# A minibinder against a Lactococcus prophage protein

The surface covered by the starting binder was an exposed strand of a putative prophage protein from Lactococcus, where arginines lay among hydrophobic side chains. The binder had 63 residues. All structures and binding effects described here were computed, and none was measured.

Target sequence: MEMKQIPDYPNYAVTKDGRVWSYNRNKFIKLRVSKENSVIVNLSFEGIRFRRNVARLVFIAFKGYEPEIVRHKDNNPTNNCLKNLEGISKEEHLKRLGNASNFKNQKRRKMIKLNPETGGKEVVVYLISQLNTIVL

Starting binder sequence: SIEDLDVEIDVDDDYGGQNIYVKLKDKNGKVLAEVKQFISPYDDPIETARQIAKDLLEQYLNQ

Predicted starting complex, target first:
């Protein structure tokens, strides 16, 4: 599978399917799932430790530009295949959040009353949906 | 003493940008000072982190 060097991280490359290669270690390095369900990787460069979003690295390496937001088309944040990634503007992202918040009447059955805080280990579809009008 | 100080820099992706964490530590790993700063995707994280570290060290040594 084709690998591309990650811009600004010359010791590292990514694959189209979301794996990260280290040239110094000559292997694919371990990925982790963050509390927010994003796939992250630790990179070292210039004496700095970077915890980078893998979706973002795959997008930048293969698309060649810095997007404002990287979105997963299937809404699965662990699916970092290039074909599943889309660069969108901040404005488009806010619009999608607003559209999702339009489920607020339907979502009060789904989200707010039944989602005890569990420390961020779960995927919580918790939209900022006109909180001033929601009664707990 | 400067020789007994270590500067630790971490840059974490977050929603809409990155968080830069700079910690000044003694030789035993005790955190003497720290700064957290959020930057946009359009900012240079390496240059920004180095400037934060320089400023933090200067502030610490001048107290």
């Amino acid at each position: 599978m084709e690998m591309k060097q990650i811009p600004d991280y010359p010791n590292y490359a990514v694959t189209k399917d979301g794996r990260v290669w280290s040239y110094n270690r000559n292997k694919f390095i371990k990925l982790r799932v963050s509390k927010e369900n994003s796939v992250i990787v630790n990179l070292s460069f210039e004496g700095i430790r970077f915890r980078r979003n893998v979706a973002r690295l795959v997008f930048i390496a293969f698309k060649g530009y810095e997007p404002e937001i990287v979105r997963h088309k299937d809404n699965n944040p662990t699916n970092n295949c290039l074909k599943n990634l889309e660069g969108i503007s901040k404005e488009e992202h806010l619009k999608r959040l607003g559209n999702a918040s339009n489920f607020k009447n339907q979502k009060r059955r789904k989200m707010i009353k039944l989602n005890p805080e569990t420390g961020g280990k779960e995927v919580v579809v918790y939209l900022i949906s006109q909180l001033n009008t929601i009664v707990l | 003493s400067i020789e007994d100080l270590d500067v630790e820099i971490d840059v974490d992706d977050d929603y809409g940008g990155q968080n830069i964490y700079v910690k000044l530590k003694d030789k035993n790993g005790k955190v003497l000072a720290e700064v957290k700063q959020f930057i946009s995707p359009y900012d240079d994280p390496i240059e920004t982190a180095r400037q934060i570290a320089k400023d933090l060290l200067e502030q610490y040594l001048n107290q």

The binder's first strand paired with the target's through backbone hydrogen bonds from I9 and V11, while its acidic side chains formed salt bridges with target R49, R51 and R52. Its helix covered target F45, E46, I48 and F50. Each mutant was compared with the working design, the best so far, and substitution positions always refer to the binder.

## The first strand and neighboring helix

Changing V to A at position 11, D to E at 13, Y to M at 15 and Q to I at 18 seemed to hurt predicted binding. The mutant could not be placed reliably. Binder V11 had lain against target I48 and F50, and alanine may have left that patch poorly covered.

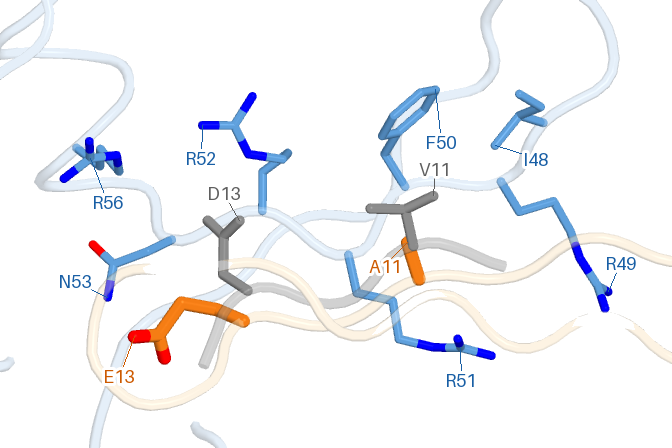
D to E at 13 and V to A at 11, overlaid on the earlier pose near target I48, F50 and R52, with old side chains gray, new ones orange and target residues blue. Throughout, dashed lines are the polar contacts of just the one model drawn; the text follows the consensus of the predictions, so the two can differ.

The next mutant had E to D at position 8, D to M at 10, D to E at 12 and I to V at 46; predicted binding was greatly enhanced, and it became the working design. In a shifted pose, binder D8 kept the salt bridge to target R49. Positions 10 and 12 lost theirs, but M10 lay along target R49 and R51, and E12 along R51. The smaller V46 gave up target F50 while retaining F45, E46 and I48. Arginine has a long hydrocarbon stem, which may explain why methionine could replace an acid.

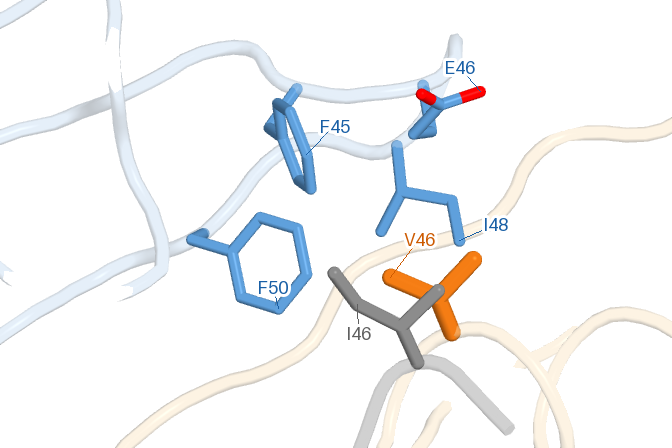
I to V at 46, beside target F45, E46, I48 and F50.

When E to R at position 12, D to V at 13, Q to I at 18 and V to Y at 46 were introduced into the working design, predicted binding was sharply weakened. No dependable pose emerged. The substitutions put a positive charge beside target R51 and removed the acid paired with target R52, both plausible costs.

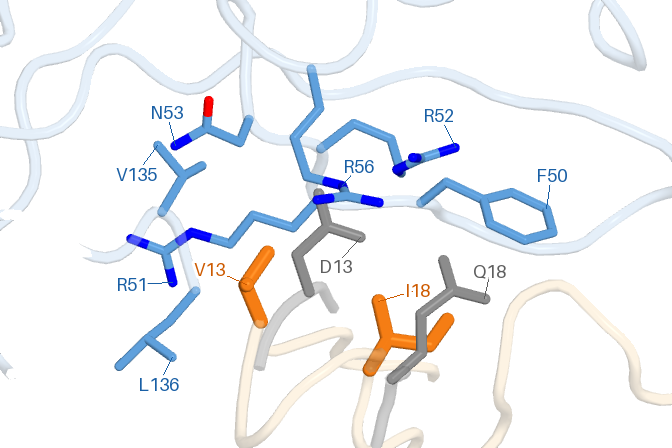
D to V at 13 and Q to I at 18, overlaid on the earlier pose near target F50, R52 and N53.

Changing E to D at position 12, P to A at 41 and P to N at 45 appeared to hurt modelled binding badly. Binder D12 regained a salt bridge to target R51, but A41 lost a faint contact with target E66, and polar N45 only grazed target F50, where proline had rested. Losing hydrophobic cover or proline's rigidity may have outweighed the ion pair.

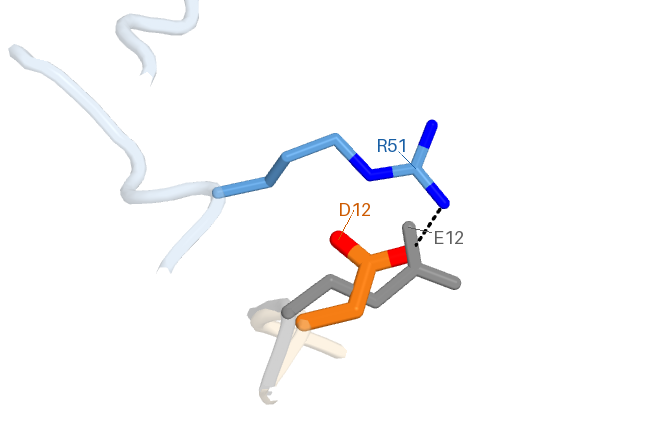
E to D at 12 beside target R51, with the old binder overlaid on the new pose.

Another mutant carried E to D at position 3, D to E at 8 and M to F at 10; predicted binding was greatly diminished. Position 3 stayed clear of the target, and binder F10 still met target R49 and R51. However, the pose shifted, E8 lost the salt bridge to R49, and binder I9 lost its backbone hydrogen bond to that residue, suggesting that the strand pairing had frayed.

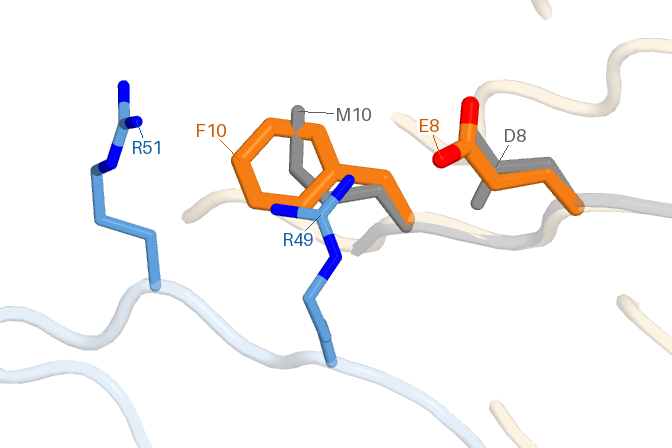
M to F at 10 and D to E at 8 near target R49 and R51, with the old binder overlaid on the new pose.

## The loop after the first strand

With D to L at position 13, D to G at 14, Q to R at 18 and V to D at 46, predicted binding was weakened. The binder took a different pose, with L13 and R18 against target F103 and D46 hydrogen-bonded to target N132. Binder D13 had tied together target R51, R52 and N53, so losing its carboxylate and charging the hydrophobic position 46 may have disfavored the original site.

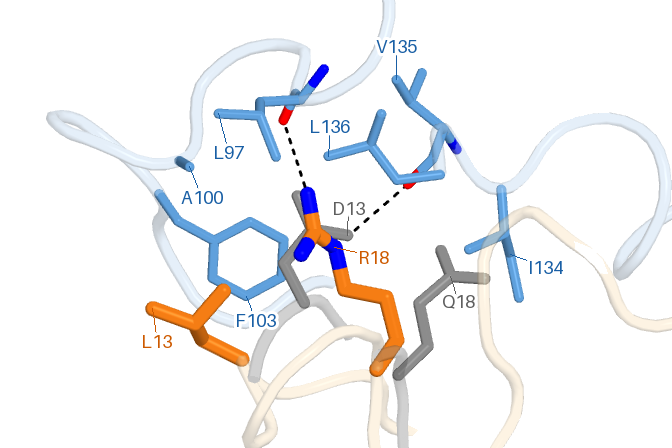
D to L at 13 and Q to R at 18 near target L97, F103 and L136, with the old binder overlaid on the new pose.

Substituting V to I at position 11, E to D at 12, D to Y at 14 and Q to L at 18 seemed to do considerable harm to predicted binding. No trustworthy complex resulted. Binder V11 had sat against target F50 within the paired strands, where there may have been little room for isoleucine.

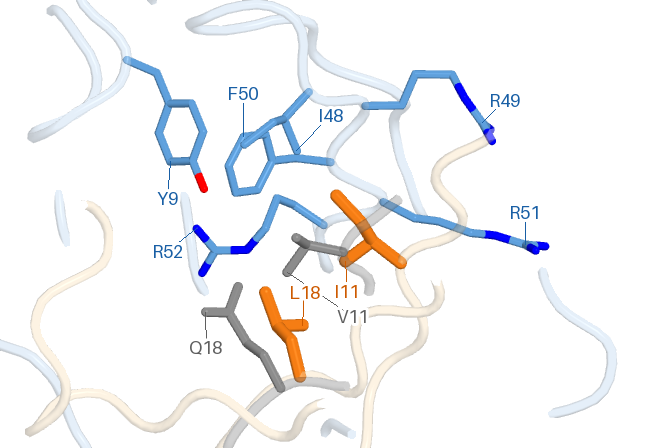
V to I at 11 and Q to L at 18, overlaid on the earlier pose near target I48, F50 and R52.

The following mutant had Y to I at position 15, Q to L at 18, V to A at 35 and P to V at 45; predicted binding was enhanced, and all were carried forward. Binder I15 and L18 settled against target K90 and R52, respectively, which their predecessors had only brushed. V45 kept target F50 covered, A35 made no lasting contact, and the shifted pose brought binder Y42 against target E66. Nonpolar groups again seemed to suit the stems of basic residues.

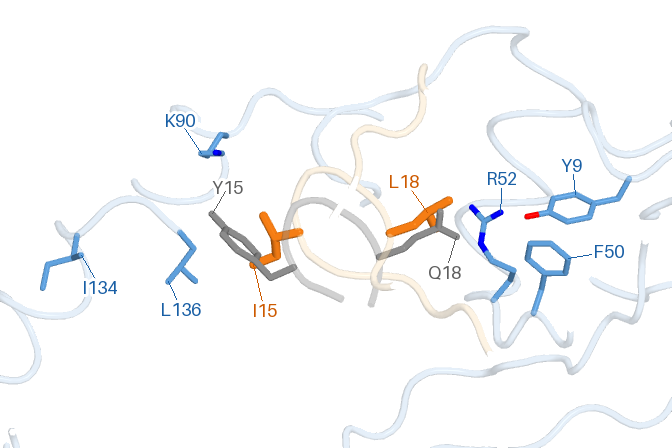
Y to I at 15 and Q to L at 18, near target F50, R52 and K90.

## The rim of the interface

When E to S at position 3, D to A at 14 and E to K at 47 entered the working design, predicted binding fell steeply. The binder could not be positioned with confidence. None of these residues had touched the target steadily, so the contacts offered no explanation.

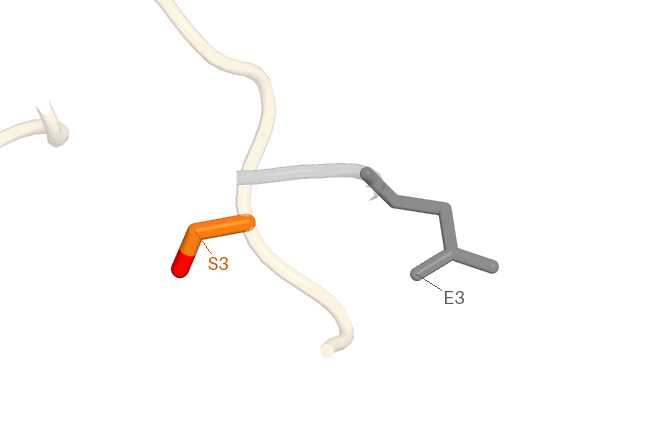
E to S at 3, overlaid on the earlier pose, with no target residue close enough to draw.

Changing E to S at position 3, D to A at 43 and E to K at 47 seemed to do little to predicted binding, and the working design was retained. The pose shifted, but these positions stayed out of steady contact. The substitutions at 3 and 47, shared with the previous mutant, were therefore tolerable in this combination.

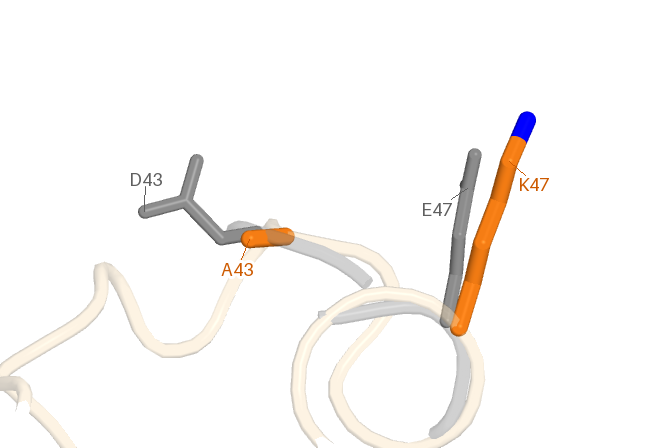
D to A at 43 and E to K at 47, with no target residue close enough to draw.

## The strand's arginines and the hydrophobic patch

A further mutant combined E to G at position 12, D to E at 13, L to I at 18 and Y to D at 42; predicted binding was strongly diminished. The pose became uncertain. Glycine removed a side chain that by now formed a salt bridge with target R51, and the longer E13 may have fitted target R52 and N53 poorly. Binder D42 also put an acid where tyrosine had met target E66.

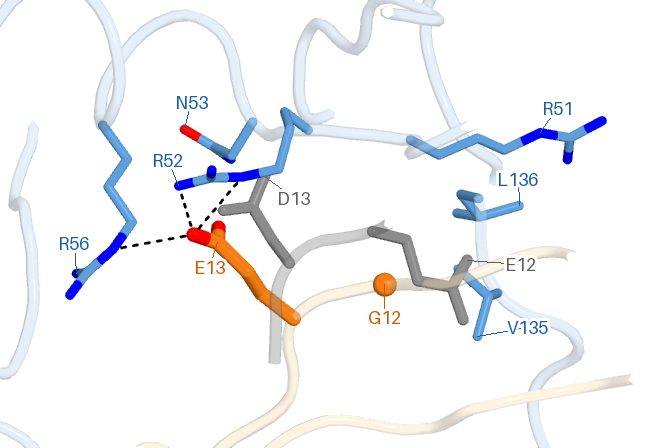
D to E at 13 and E to G at 12, near target R51, R52 and N53.

Once M to F at position 10, V to I at 11, E to D at 12 and V to K at 46 were introduced, modelled binding was much weaker. No reliable arrangement was found. Besides altering the paired strand, the substitutions placed a charge where binder V46 had nestled against target F45 and I48, probably a poor setting for lysine despite target E46 nearby.

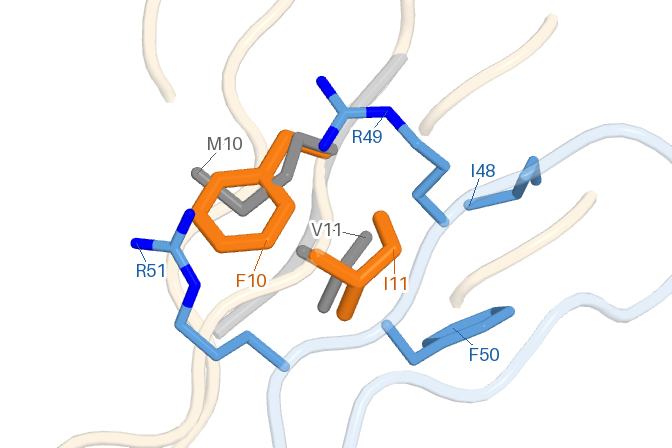
V to I at 11 and M to F at 10, overlaid on the earlier pose along target I48 to R51.

Changing I to F at position 15, L to R at 18, Y to W at 42 and R to Q at 50 appeared very damaging to predicted binding. As the pose shifted, binder F15 left target K90 for I69 and H93, and W42 left target E66 for E68. Binder R18 paired with E66 but came close to the like-charged target R52, while Q50 lost the salt bridge and hydrogen bond to target E46. The new contacts apparently could not offset the losses and repulsion.

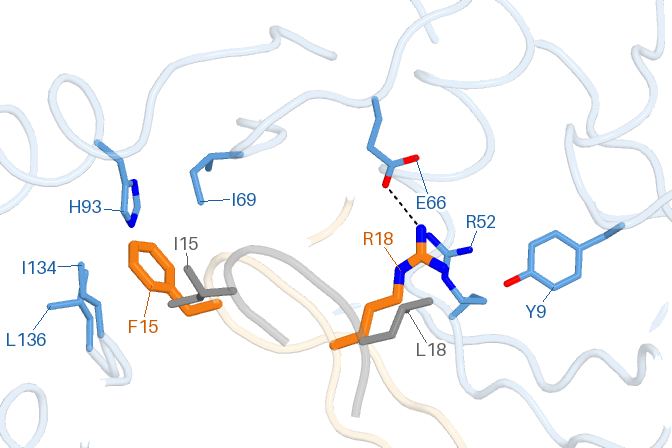
I to F at 15 and L to R at 18, near target R52, E66, I69 and H93.

The next mutant bore V to L at position 11, I to Q at 15, V to L at 45 and V to L at 46; predicted binding was severely diminished. It had no well-defined pose. The valines had lain against target F45, I48 and F50, and enlarging them together may have crowded that patch.

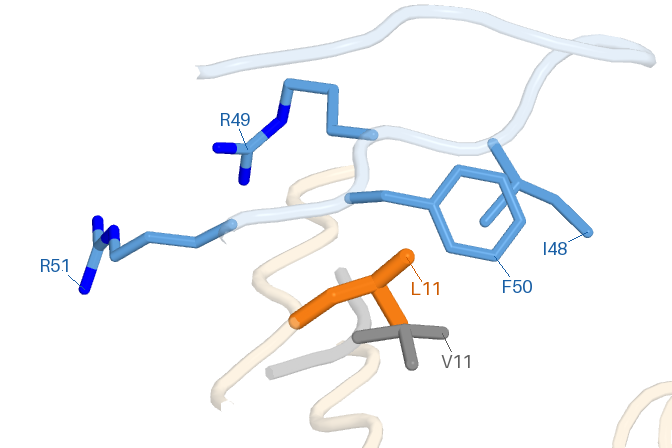
V to L at 11, overlaid on the earlier pose along target I48 to R51.

When D to Y at position 13, V to M at 46 and A to W at 49 were introduced, predicted binding dropped sharply. Placement was again unreliable. Tyrosine could not supply the salt bridge to target R52, and tryptophan may have been too bulky where alanine had just reached target I48.

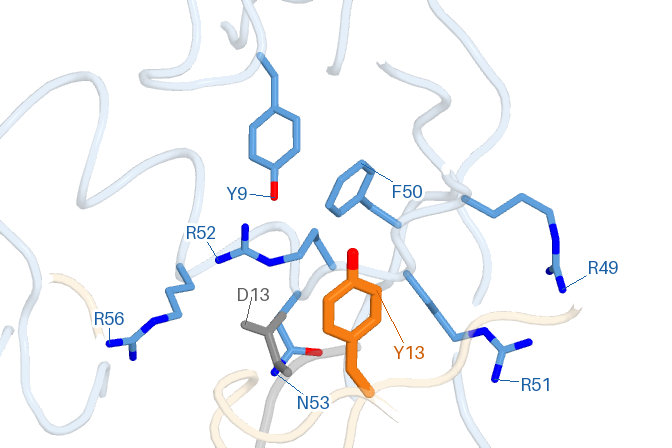
D to Y at 13, overlaid on the earlier pose near target R51, R52 and N53.

## The flanks of the paired strands

Substituting D to E at position 8, M to F at 10, A to V at 35 and R to K at 50 seemed to hurt predicted binding. Binder K50 kept the salt bridge to target E46 but lost the hydrogen bond to its backbone, and the pose shift cost binder D13 its packing against target N53. As in the earlier mutant pairing E8 with F10, the salt bridge to target R49 disappeared, although the two substitutions' effects could not be separated.

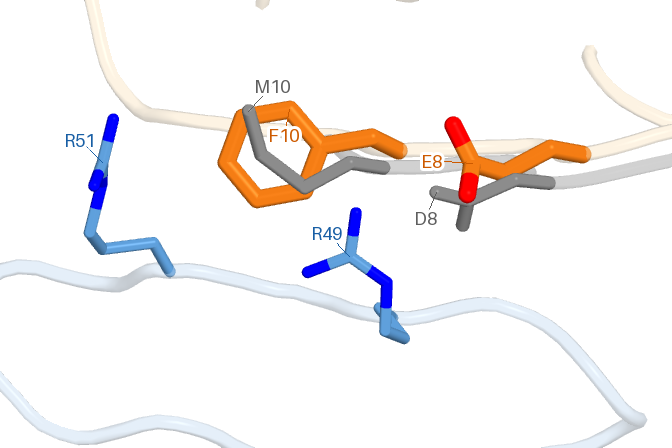
M to F at 10 and D to E at 8, beside target R49 and R51.

Another mutant had D to A at position 14, I to Y at 15 and E to K at 47; predicted binding was enhanced, and it became the working design. In a shifted pose, the restored binder Y15 kept target K90 and also reached L136, which A14 touched lightly. K47 made no steady contact. A14 and K47 had both appeared in a mutant that fared far worse, so their effect evidently depended on context, perhaps including the broad ring at 15.

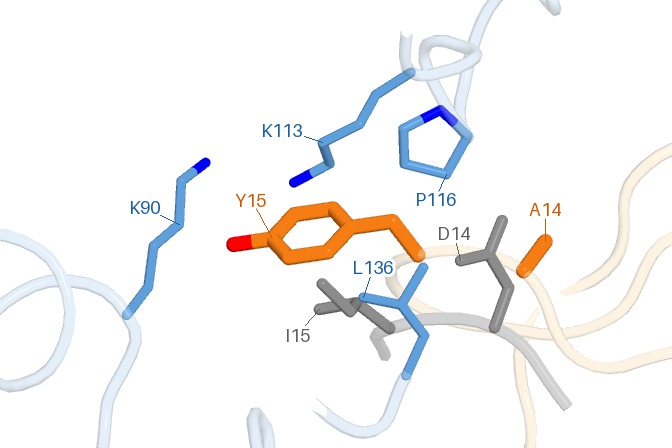
I to Y at 15 and D to A at 14, near target K90, P116 and L136.

## What the predictions favored

That mutant was the best overall, with a confidently modelled interface and far better predicted binding than the start.

Final binder sequence: SIEDLDVDIMVEDAYGGLNIYVKLKDKNGKVLAEAKQFISPYDDVVKTARQIAKDLLEQYLNQ

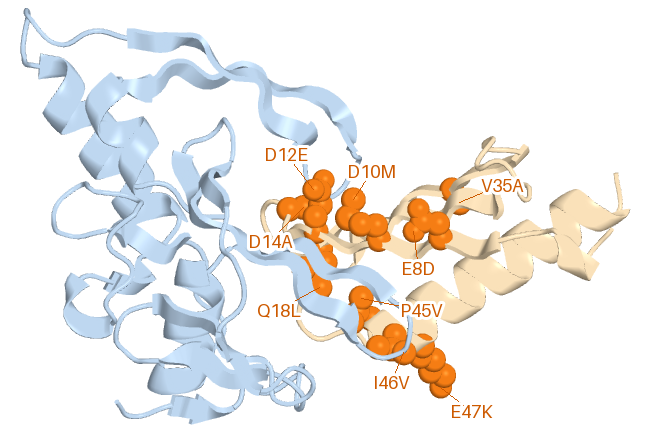
The final complex, with the target pale blue, the binder pale orange and side chains that differ from the start as orange spheres.

Since substitutions always came in groups, individual preferences remained inferences. The predictions favored a binder strand paired through I9 and V11 with target R49 and R51, flanked by short acids: D8 for target R49, and D13 for target R52 and N53. They favored side chains able to lie along basic residues, with binder M10 at target R49, E12 at R51, L18 at R52 and Y15 at K90. On the helix, compact V45 and V46 suited the target's F45, I48 and F50 patch, while binder R50 held target E46.

The predictions disfavored mutants that replaced binder V11 or D13, paired E8 with F10, placed arginine at 12 or 18 beside the target's own arginines, or put bulkier or charged side chains in place of V46.